# A two-helix minibinder against an ArsR family regulator

The target was an ArsR family transcriptional regulator from *Nitrolancea hollandica*, possibly a single domain of it.

Target sequence: MLADPLRMELIHQLSTESRTMRELVEATGQPPTRIRKHLSVLRQSGLVLMAQRDSETCYTLASPRVRDAYTVVRDLLLDRLTRYGALASVEEAADII

Starting binder: MSEREIEKRLVAEDLRIFFRRLYSLYLEAKRRGFLSEEEEEEIEENLRILREFVEEAIEKILA

This is the structural model for those sequences.
């Protein structure tokens, strides 16, 4: 497998809403040092930004437009592929995203 | 090549894989006839937005 599972999980978590480091640790089960390393590169790419939420630092996808685009595509495809019996393909997509 | 440069290339590959897998799911749903013509147009528009963003992110990582 060429994809890094932690990086893919981080992208998935941030595509649904902004997350603090505590929330990302809870969702991934990974230590903050590993998460921060991946977030650093994702922030350099412009994919992820830091923001404040209730006086706590959080991470988010850089653009609501990008987040909305991802959500529309993912939700529709997963719904159709699971509804019409393409379960193996949906499980693969869910593992990625 | 430095460890940081190697890591940047791995992240760029992950972004390519991320988009490619999403696009492959679209092609599968389209091929099977699971999507209306309107739904195909909507997905293609949003995939174009995602593709552009992913390509820009990769350029920044590898710059």
């Amino acid at each position: 497998m060429l994809a890094d599972p932690l990086r893919m999980e981080l992208i998935h978590q941030l595509s649904t809403e902004s997350r603090t480091m505590r929330e990302l640790v809870e969702a991934t089960g990974q230590p903050p040092t590993r998460i921060r390393k991946h977030l650093s590169v994702l922030r350099q790419s412009g994919l992820v930004l830091m923001a404040q939420r209730d006086s706590e630092t959080c991470y988010t996808l850089a653009s609501p437009r990008v987040r909305d685009a991802y959500t529309v595509v993912r939700d529709l495809l997963l719904d159709r592929l699971t509804r019409y019996g393409a379960l193996a393909s949906v499980e693969e997509a869910a593992d990625i995203i | 090549m430095s460890e940081r440069e190697i890591e940047k290339r791995l992240v760029a590959e992950d972004l390519r894989i991320f988009f490619r897998r999403l696009y492959s799911l679209y092609l599968e749903a389209k091929r099977r006839g699971f999507l209306s013509e309107e739904e195909e147009e909507e997905i293609e528009e949003n995939l174009r937005i995602l593709r552009e963003f992913v390509e820009e992110a990769i350029e920044k990582i590898l710059a």

All structures and binding effects described here were calculated, and only experiments could confirm them.

## The faces of the two helices

The first variant changed the binder's leucine 10 to glutamine, leucine 25 to tyrosine and tyrosine 26 to isoleucine, all in helix 1. Predicted affinity fell sharply. Gln10 made no lasting contact, while Tyr25 left the target's Leu81 for Ile96 and Ile97. Ile26 added the target's Val73, but the binder's Ala29 and Ile43 lost hydrophobic contacts, suggesting that the new shapes disturbed their neighbors.

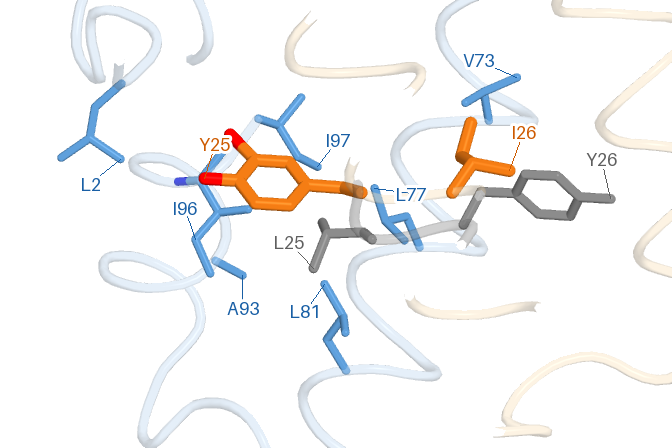
Leucine 25 to tyrosine and tyrosine 26 to isoleucine near the target's Leu77, Leu81 and Ile97, with old side chains gray, new ones orange and target residues blue. Each close-up shows one of several predicted models, with close polar atoms joined by dashes; only those that persist from model to model count as bonds in the text.

Alanine 29 to tyrosine in helix 1 came with leucine 47 to methionine and isoleucine 49 to aspartate in helix 2. The variant ranked far worse and could not be placed reliably on the target. The original residues had met the target's Leu81, Val73, Arg65 and Ala69. Added bulk or a new charge may have spoiled that fit.

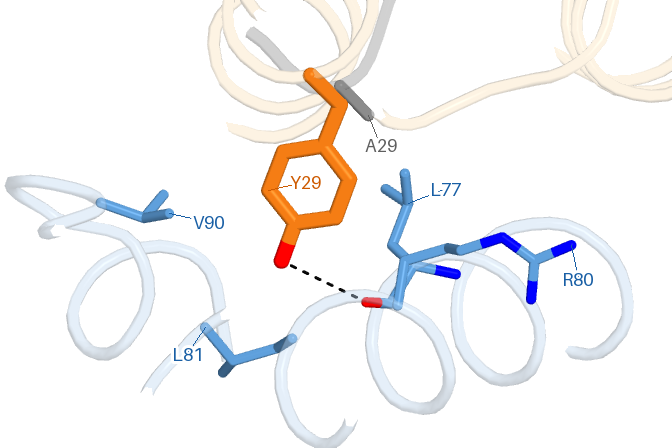
Alanine 29 to tyrosine beside the target's Leu77, Arg80 and Leu81.

Leucine 25 to alanine was paired with isoleucine 61 to valine, near the end of helix 2. Predicted affinity rose, and this became the running best. Ala25 touched the target's Ile97 instead of Leu81, while Val61 retained the contact with the target's Ser45. A small residue at 25 may have left more room for the target's C-terminal tail.

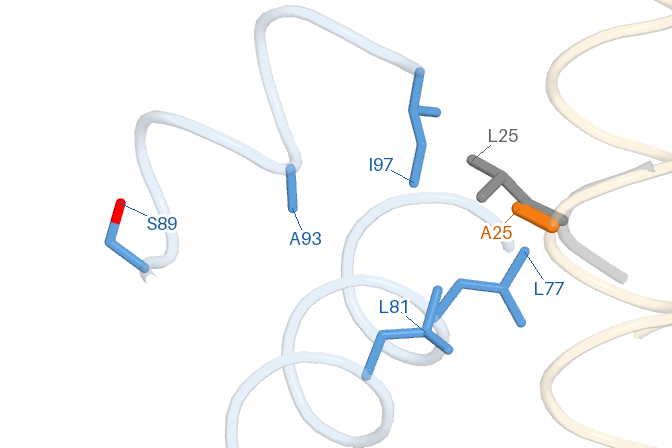
Leucine 25 to alanine among the target's Leu77, Leu81 and Ile97.

Next came isoleucine 17 to aspartate and arginine 21 to threonine, in the middle of helix 1. This variant ranked worse than the running best. Asp17 gave up the target's Ala3 and only grazed Met1, although Thr21 settled against the target's Ala3 and Ile97. The new carboxylate had no salt bridge and lay a turn from the binder's Asp14, possibly an unfavorable pairing.

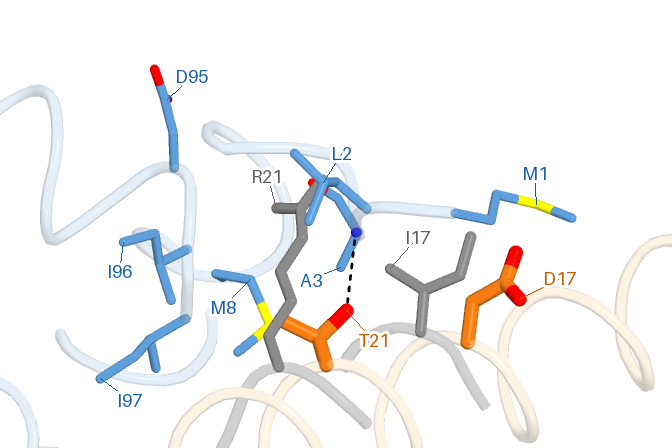
Isoleucine 17 to aspartate and arginine 21 to threonine near the target's Met1, Ala3 and Ile97.

With glutamate 7 to leucine, early in helix 1, and isoleucine 49 to arginine, the predicted effect was strongly negative. Leu7 kept the target's Val41 but could not reproduce the glutamate's salt bridge to its Arg7. Arg49 largely withdrew from the target's Arg65 and Ala69, perhaps repelled by the like charge.

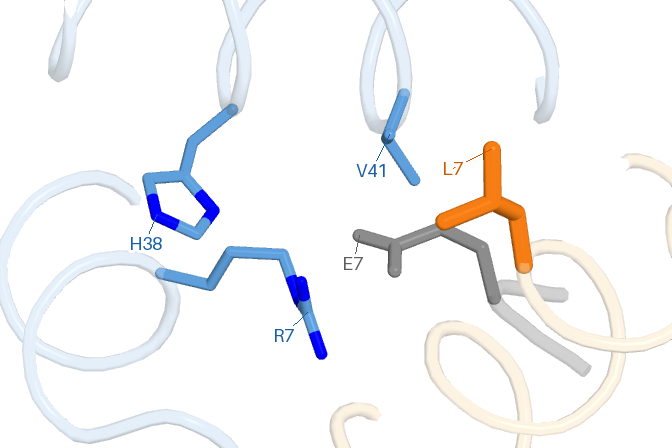
Glutamate 7 to leucine beside the target's Arg7, His38 and Val41.

## The connecting loop and its flanking helices

Three swaps followed: phenylalanine 18 to tryptophan in helix 1, leucine 35 to arginine in the loop, and asparagine 46 to lysine in helix 2. They were expected to reduce affinity. Trp18 kept most of its partners, and Lys46 gained a salt bridge to the target's Asp68. However, Arg35 brought positive charge close to the target's Arg80, and the binder's Phe34 lost the target's Arg80, Leu81 and Tyr84. Disruption of the loop was a plausible cost.

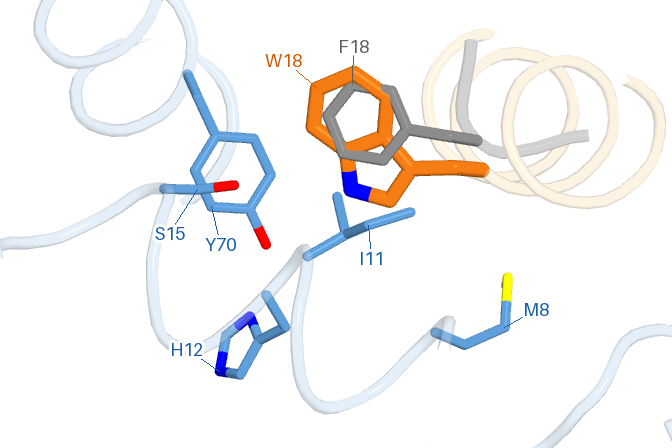
Phenylalanine 18 to tryptophan near the target's Met8, Ile11 and Tyr70.

Another variant combined phenylalanine 34 to leucine in the loop with glutamate 39 to tyrosine and asparagine 46 to leucine in helix 2. Predicted affinity fell. Leu34 no longer reached the target's Ala86, and Tyr39 replaced a salt bridge to the target's Arg80 with a hydrogen bond. Leu46 added the target's Val73, apparently too little to offset these changes and other losses along helix 2.

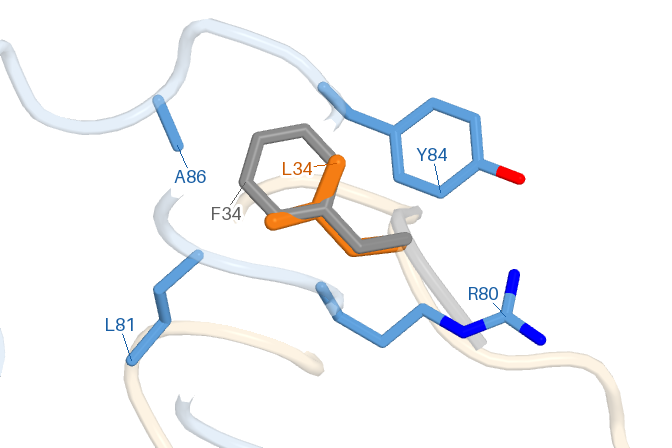
Phenylalanine 34 to leucine against the target's Arg80, Leu81, Tyr84 and Ala86.

Aspartate 14 to valine and glutamate 28 to tyrosine, both in helix 1, accompanied phenylalanine 34 to tyrosine. The variant ranked better and became the running best. Val14 traded a salt bridge and a backbone hydrogen bond for nonpolar contact with the target's Arg7 and Val41. Tyr28 covered the target's Leu81 and Ala86, where glutamate had hardly reached, and Tyr34 retained Leu81, Tyr84 and Ala86 on the target. Broader hydrophobic coverage may have outweighed the lost polar bonds.

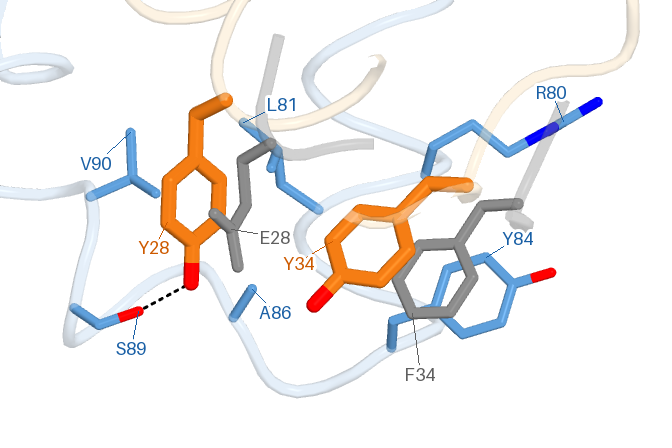
Glutamate 28 to tyrosine and phenylalanine 34 to tyrosine around the target's Leu81, Tyr84 and Ala86.

Isoleucine 17 to aspartate returned, now with isoleucine 43 to valine in helix 2. The predicted effect was positive, and both were carried forward. Each touched less of the target: Asp17 kept only Leu2, and Val43 only Val73. Meanwhile, the binder's Arg21 gained a hydrogen bond to the backbone of the target's Ile96, and the binder's Leu35 reached the target's Leu76. Asp17 may have been easier to accommodate with Asp14 gone, though the partner swap differed too.

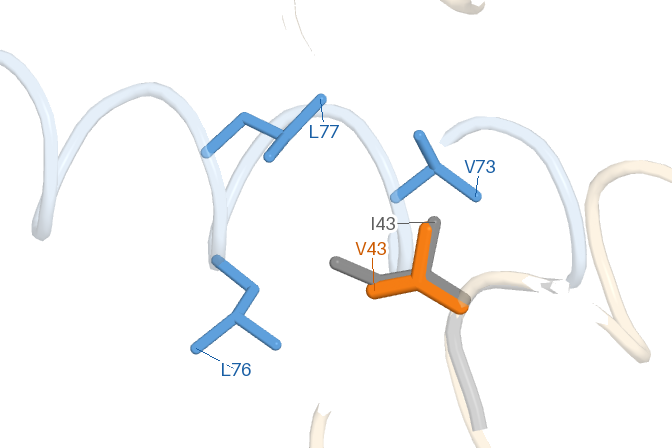
Isoleucine 43 to valine facing the target's Val73, Leu76 and Leu77.

## Aromatic and charged contacts

Tyrosine 34 to leucine was tested with two helix 2 swaps, leucine 50 to phenylalanine and phenylalanine 53 to glutamate. Predicted affinity dropped steeply. Leu34 lost the target's Tyr84 and Ala86, and Phe50 lost its Ala69. Glu53 formed a salt bridge with the target's Arg65 but abandoned its Leu47 and Ala62. An exposed ion pair was probably a poor substitute for aromatic packing.

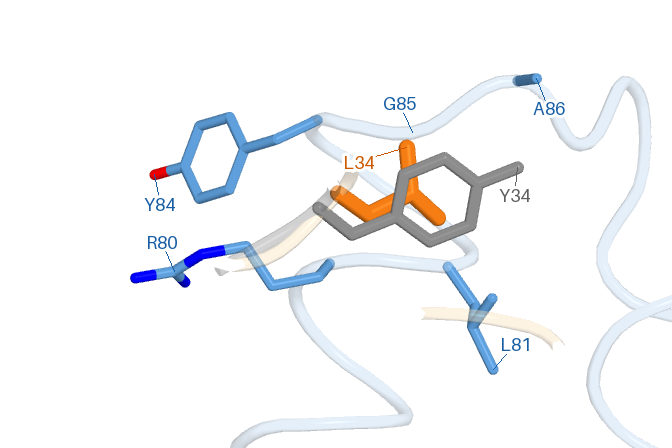
Tyrosine 34 to leucine beside the target's Arg80, Leu81, Tyr84 and Ala86.

Valine 14 to tyrosine and phenylalanine 18 to tyrosine together ranked far worse. Tyr14 moved from the target's Val41 to His38, and Tyr18 hydrogen-bonded to the target's Ser15 but lost its Leu47. The binder's N-terminus gained polar bonds, yet its Val11 and Leu15 left the target's Ser45. The larger side chains seemed to reseat helix 1.

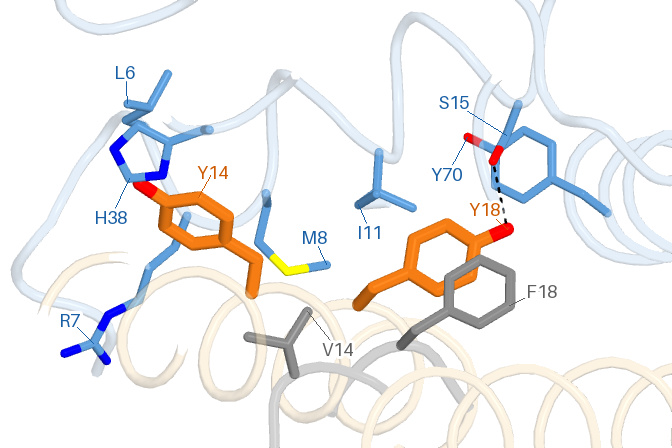
Valine 14 to tyrosine and phenylalanine 18 to tyrosine near the target's Arg7, Ile11, Ser15 and His38.

Alanine 25 to glycine, glutamate 39 to tyrosine and glutamate 42 to histidine were expected to reduce affinity greatly. No dependable binding arrangement emerged. Glycine tends to destabilize helices, and tyrosine could not supply Glu39's salt bridge to the target's Arg80. The effect on position 42's contact with the target's Val72 remained unknown.

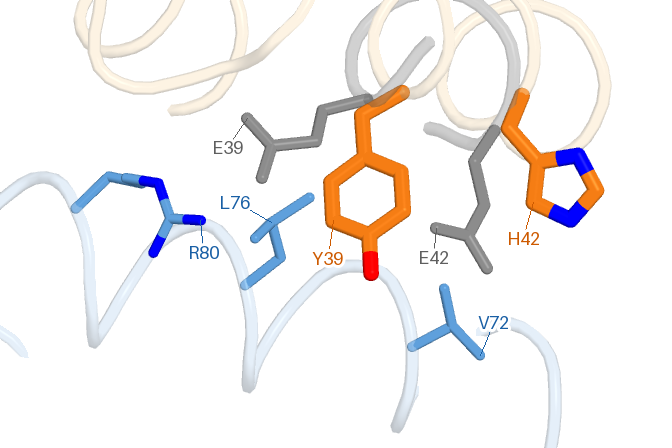
Glutamate 39 to tyrosine and glutamate 42 to histidine, overlaid on the earlier design's pose near the target's Val72, Leu76 and Arg80.

The next variant carried glutamate 7 to histidine, arginine 21 to threonine and glutamate 39 to aspartate. It was expected to enhance affinity and became the running best. Glu7 had by then lost its contacts, whereas His7 hydrogen-bonded to the target's Gln44. Thr21 gave up backbone hydrogen bonds to the target's tail but nestled against its Met8 and Ile97. Asp39 preserved the bridge to the target's Arg80, and the binder's Asp17 gained one to the target's Arg7. Both swaps from the fourth variant were now present, suggesting that their value depended on their surroundings.

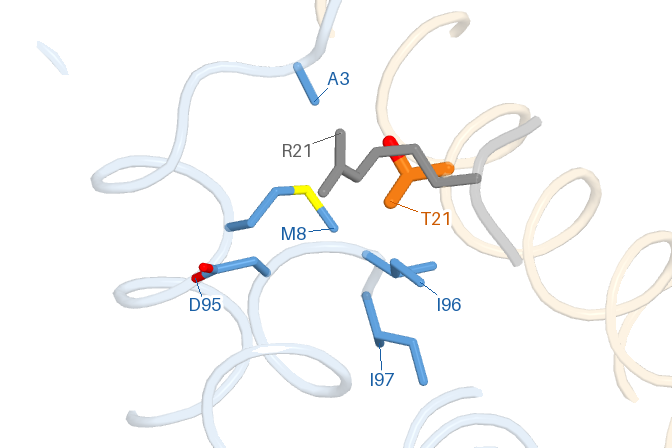
Arginine 21 to threonine near the target's Met8, Ile96 and Ile97.

## Hydrophobic contacts along the helices

For leucine 15 to glutamate in helix 1 with leucine 35 to methionine, the predicted effect was strongly negative. Leu15 had rested against the target's Ser45 and Leu47, but Glu15 held neither, as might be expected of a charge at a largely nonpolar site. Met35 kept the target's Leu77 and exchanged its Arg80 for Leu76.

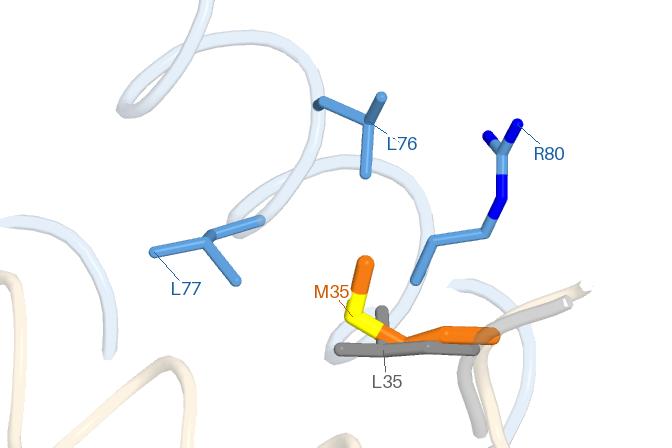
Leucine 35 to methionine beside the target's Leu76, Leu77 and Arg80.

Valine 43 to tyrosine and valine 61 to lysine made predicted affinity fall sharply. Tyr43 reached the target's Leu77 while the binder's Leu35 lost it, hinting at crowding. Lys61, like the valine, only skimmed the surface near the target's Ser45. These modest changes did not fully explain the size of the drop.

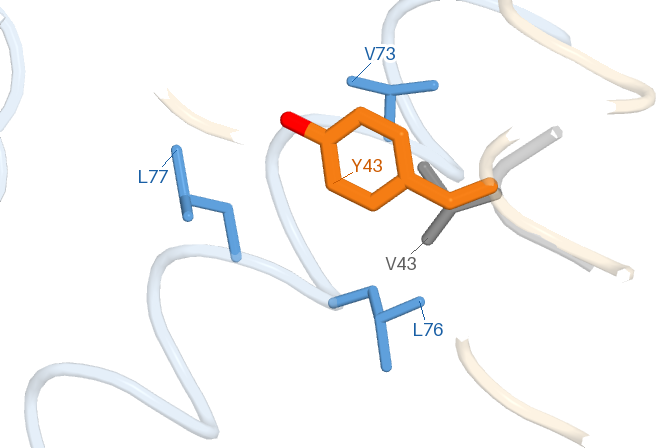
Valine 43 to tyrosine against the target's Val73, Leu76 and Leu77.

Leucine 22 to glutamate and tyrosine 26 to tryptophan, a turn apart in helix 1, ranked far worse and left the binder's placement uncertain. Leu22 had lain against the target's Tyr70 and Val73, and Tyr26 against its Leu77. Burying a carboxylate there would probably be costly, and the larger ring may not have fitted.

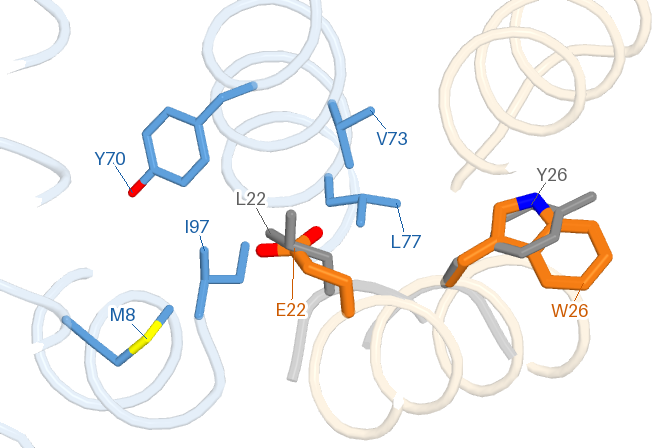
Leucine 22 to glutamate and tyrosine 26 to tryptophan, overlaid on the earlier design's pose near the target's Tyr70, Val73 and Leu77.

Valine 11 to aspartate in helix 1 with glutamate 42 to isoleucine was expected to reduce affinity substantially. Asp11 stayed against the target's Gln44 and Ser45 without a compensating positive charge, and Ile42 shifted from the target's Val72 to Leu76. The binder's His7 hydrogen bond and Asp17 salt bridge both disappeared, suggesting that helix 1 had been unsettled.

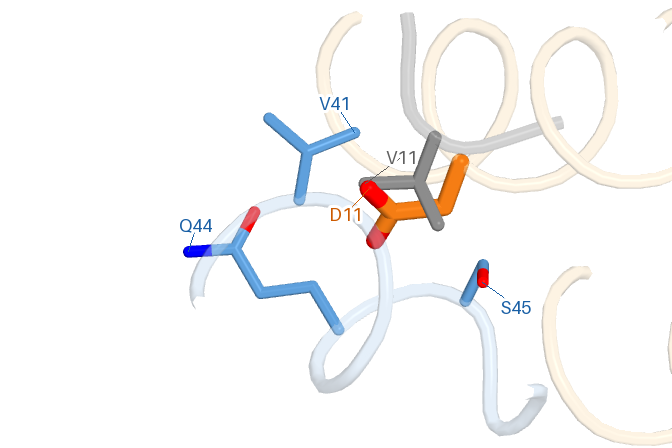
Valine 11 to aspartate beside the target's Val41, Gln44 and Ser45.

When leucine 15 to valine was combined with glutamate 42 to asparagine, predicted affinity fell. Val15 kept the target's Ser45 but not its Leu47, and Asn42 only brushed the target's Val72 and Leu76. Both shorter side chains seemed to lack the necessary reach.

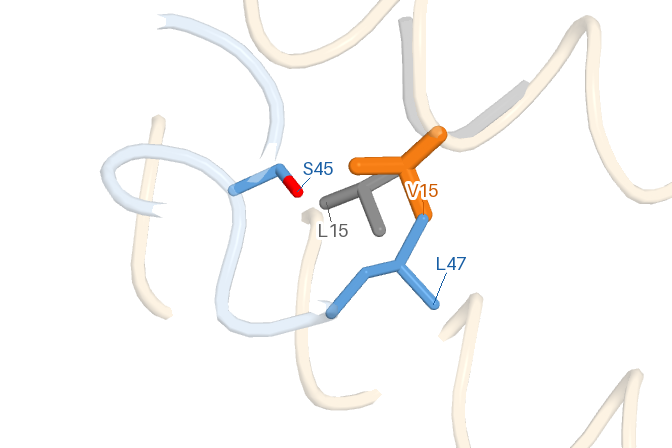
Leucine 15 to valine near the target's Ser45 and Leu47.

A variant with leucine 15 to glutamine, aspartate 17 to glycine and valine 43 to alanine ranked far worse. The binder shifted, taking Gln15 from the target's Ser45 and Leu47 to Leu78. Gly17 had no salt bridge to the target's Arg7, and Ala43 scarcely reached its Val73 and Leu76. Removing several anchors together probably allowed the move.

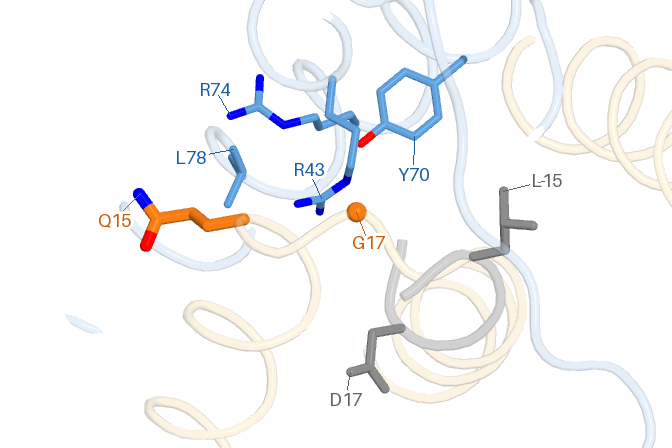
Leucine 15 to glutamine and aspartate 17 to glycine near the target's Arg43, Tyr70 and Leu78, with the old binder overlaid on the new pose.

## What the target asks of a binder

The best design overall was the variant that introduced His7, Thr21 and Asp39. It also carried Val14, Asp17, Ala25, Tyr28, Tyr34, Val43 and Val61, and it ranked far better than the start, with a confidently predicted interface.

Final binder: MSEREIHKRLVAEVLRDFFRTLYSAYLYAKRRGYLSEEDEEEVEENLRILREFVEEAIEKVLA

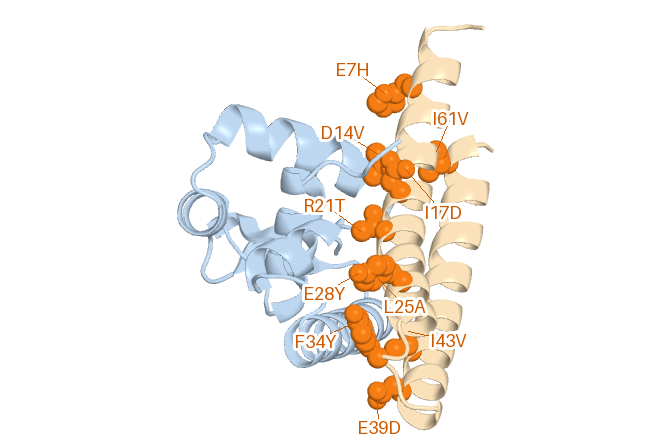
The final complex, with the target pale blue, the binder pale orange and side chains that differ from the start as orange spheres.

Because swaps always came in groups, preferences at single positions were inferences. The predictions favored a hydrophobic core on the binder. Val11, Val14, Leu15, Phe18 and Leu22 covered the target's surface around Ile11, Val41, Ser45, Leu47 and Tyr70, while Leu47, Ile49, Leu50 and Phe53 lined the target's Ala62 to Val73 stretch. Binder positions 26, 28 and 34 suited aromatic rings against the target's Leu77, Leu81 and Tyr84. Positions 25 and 43 did best with alanine and valine, compact but not minimal.

At the edges, the predictions favored acidic residues at binder positions 17 and 39, opposite the target's Arg7 and Arg80, and a hydrogen-bonding histidine at 7 for its Gln44. They disfavored variants with charge at binder positions 11, 15, 22, 49 or 53, arginine near the target's arginines, glycine in helix 1, or extra bulk at 18, 25 or 43. New polar bonds generally did not make up for lost hydrophobic fit.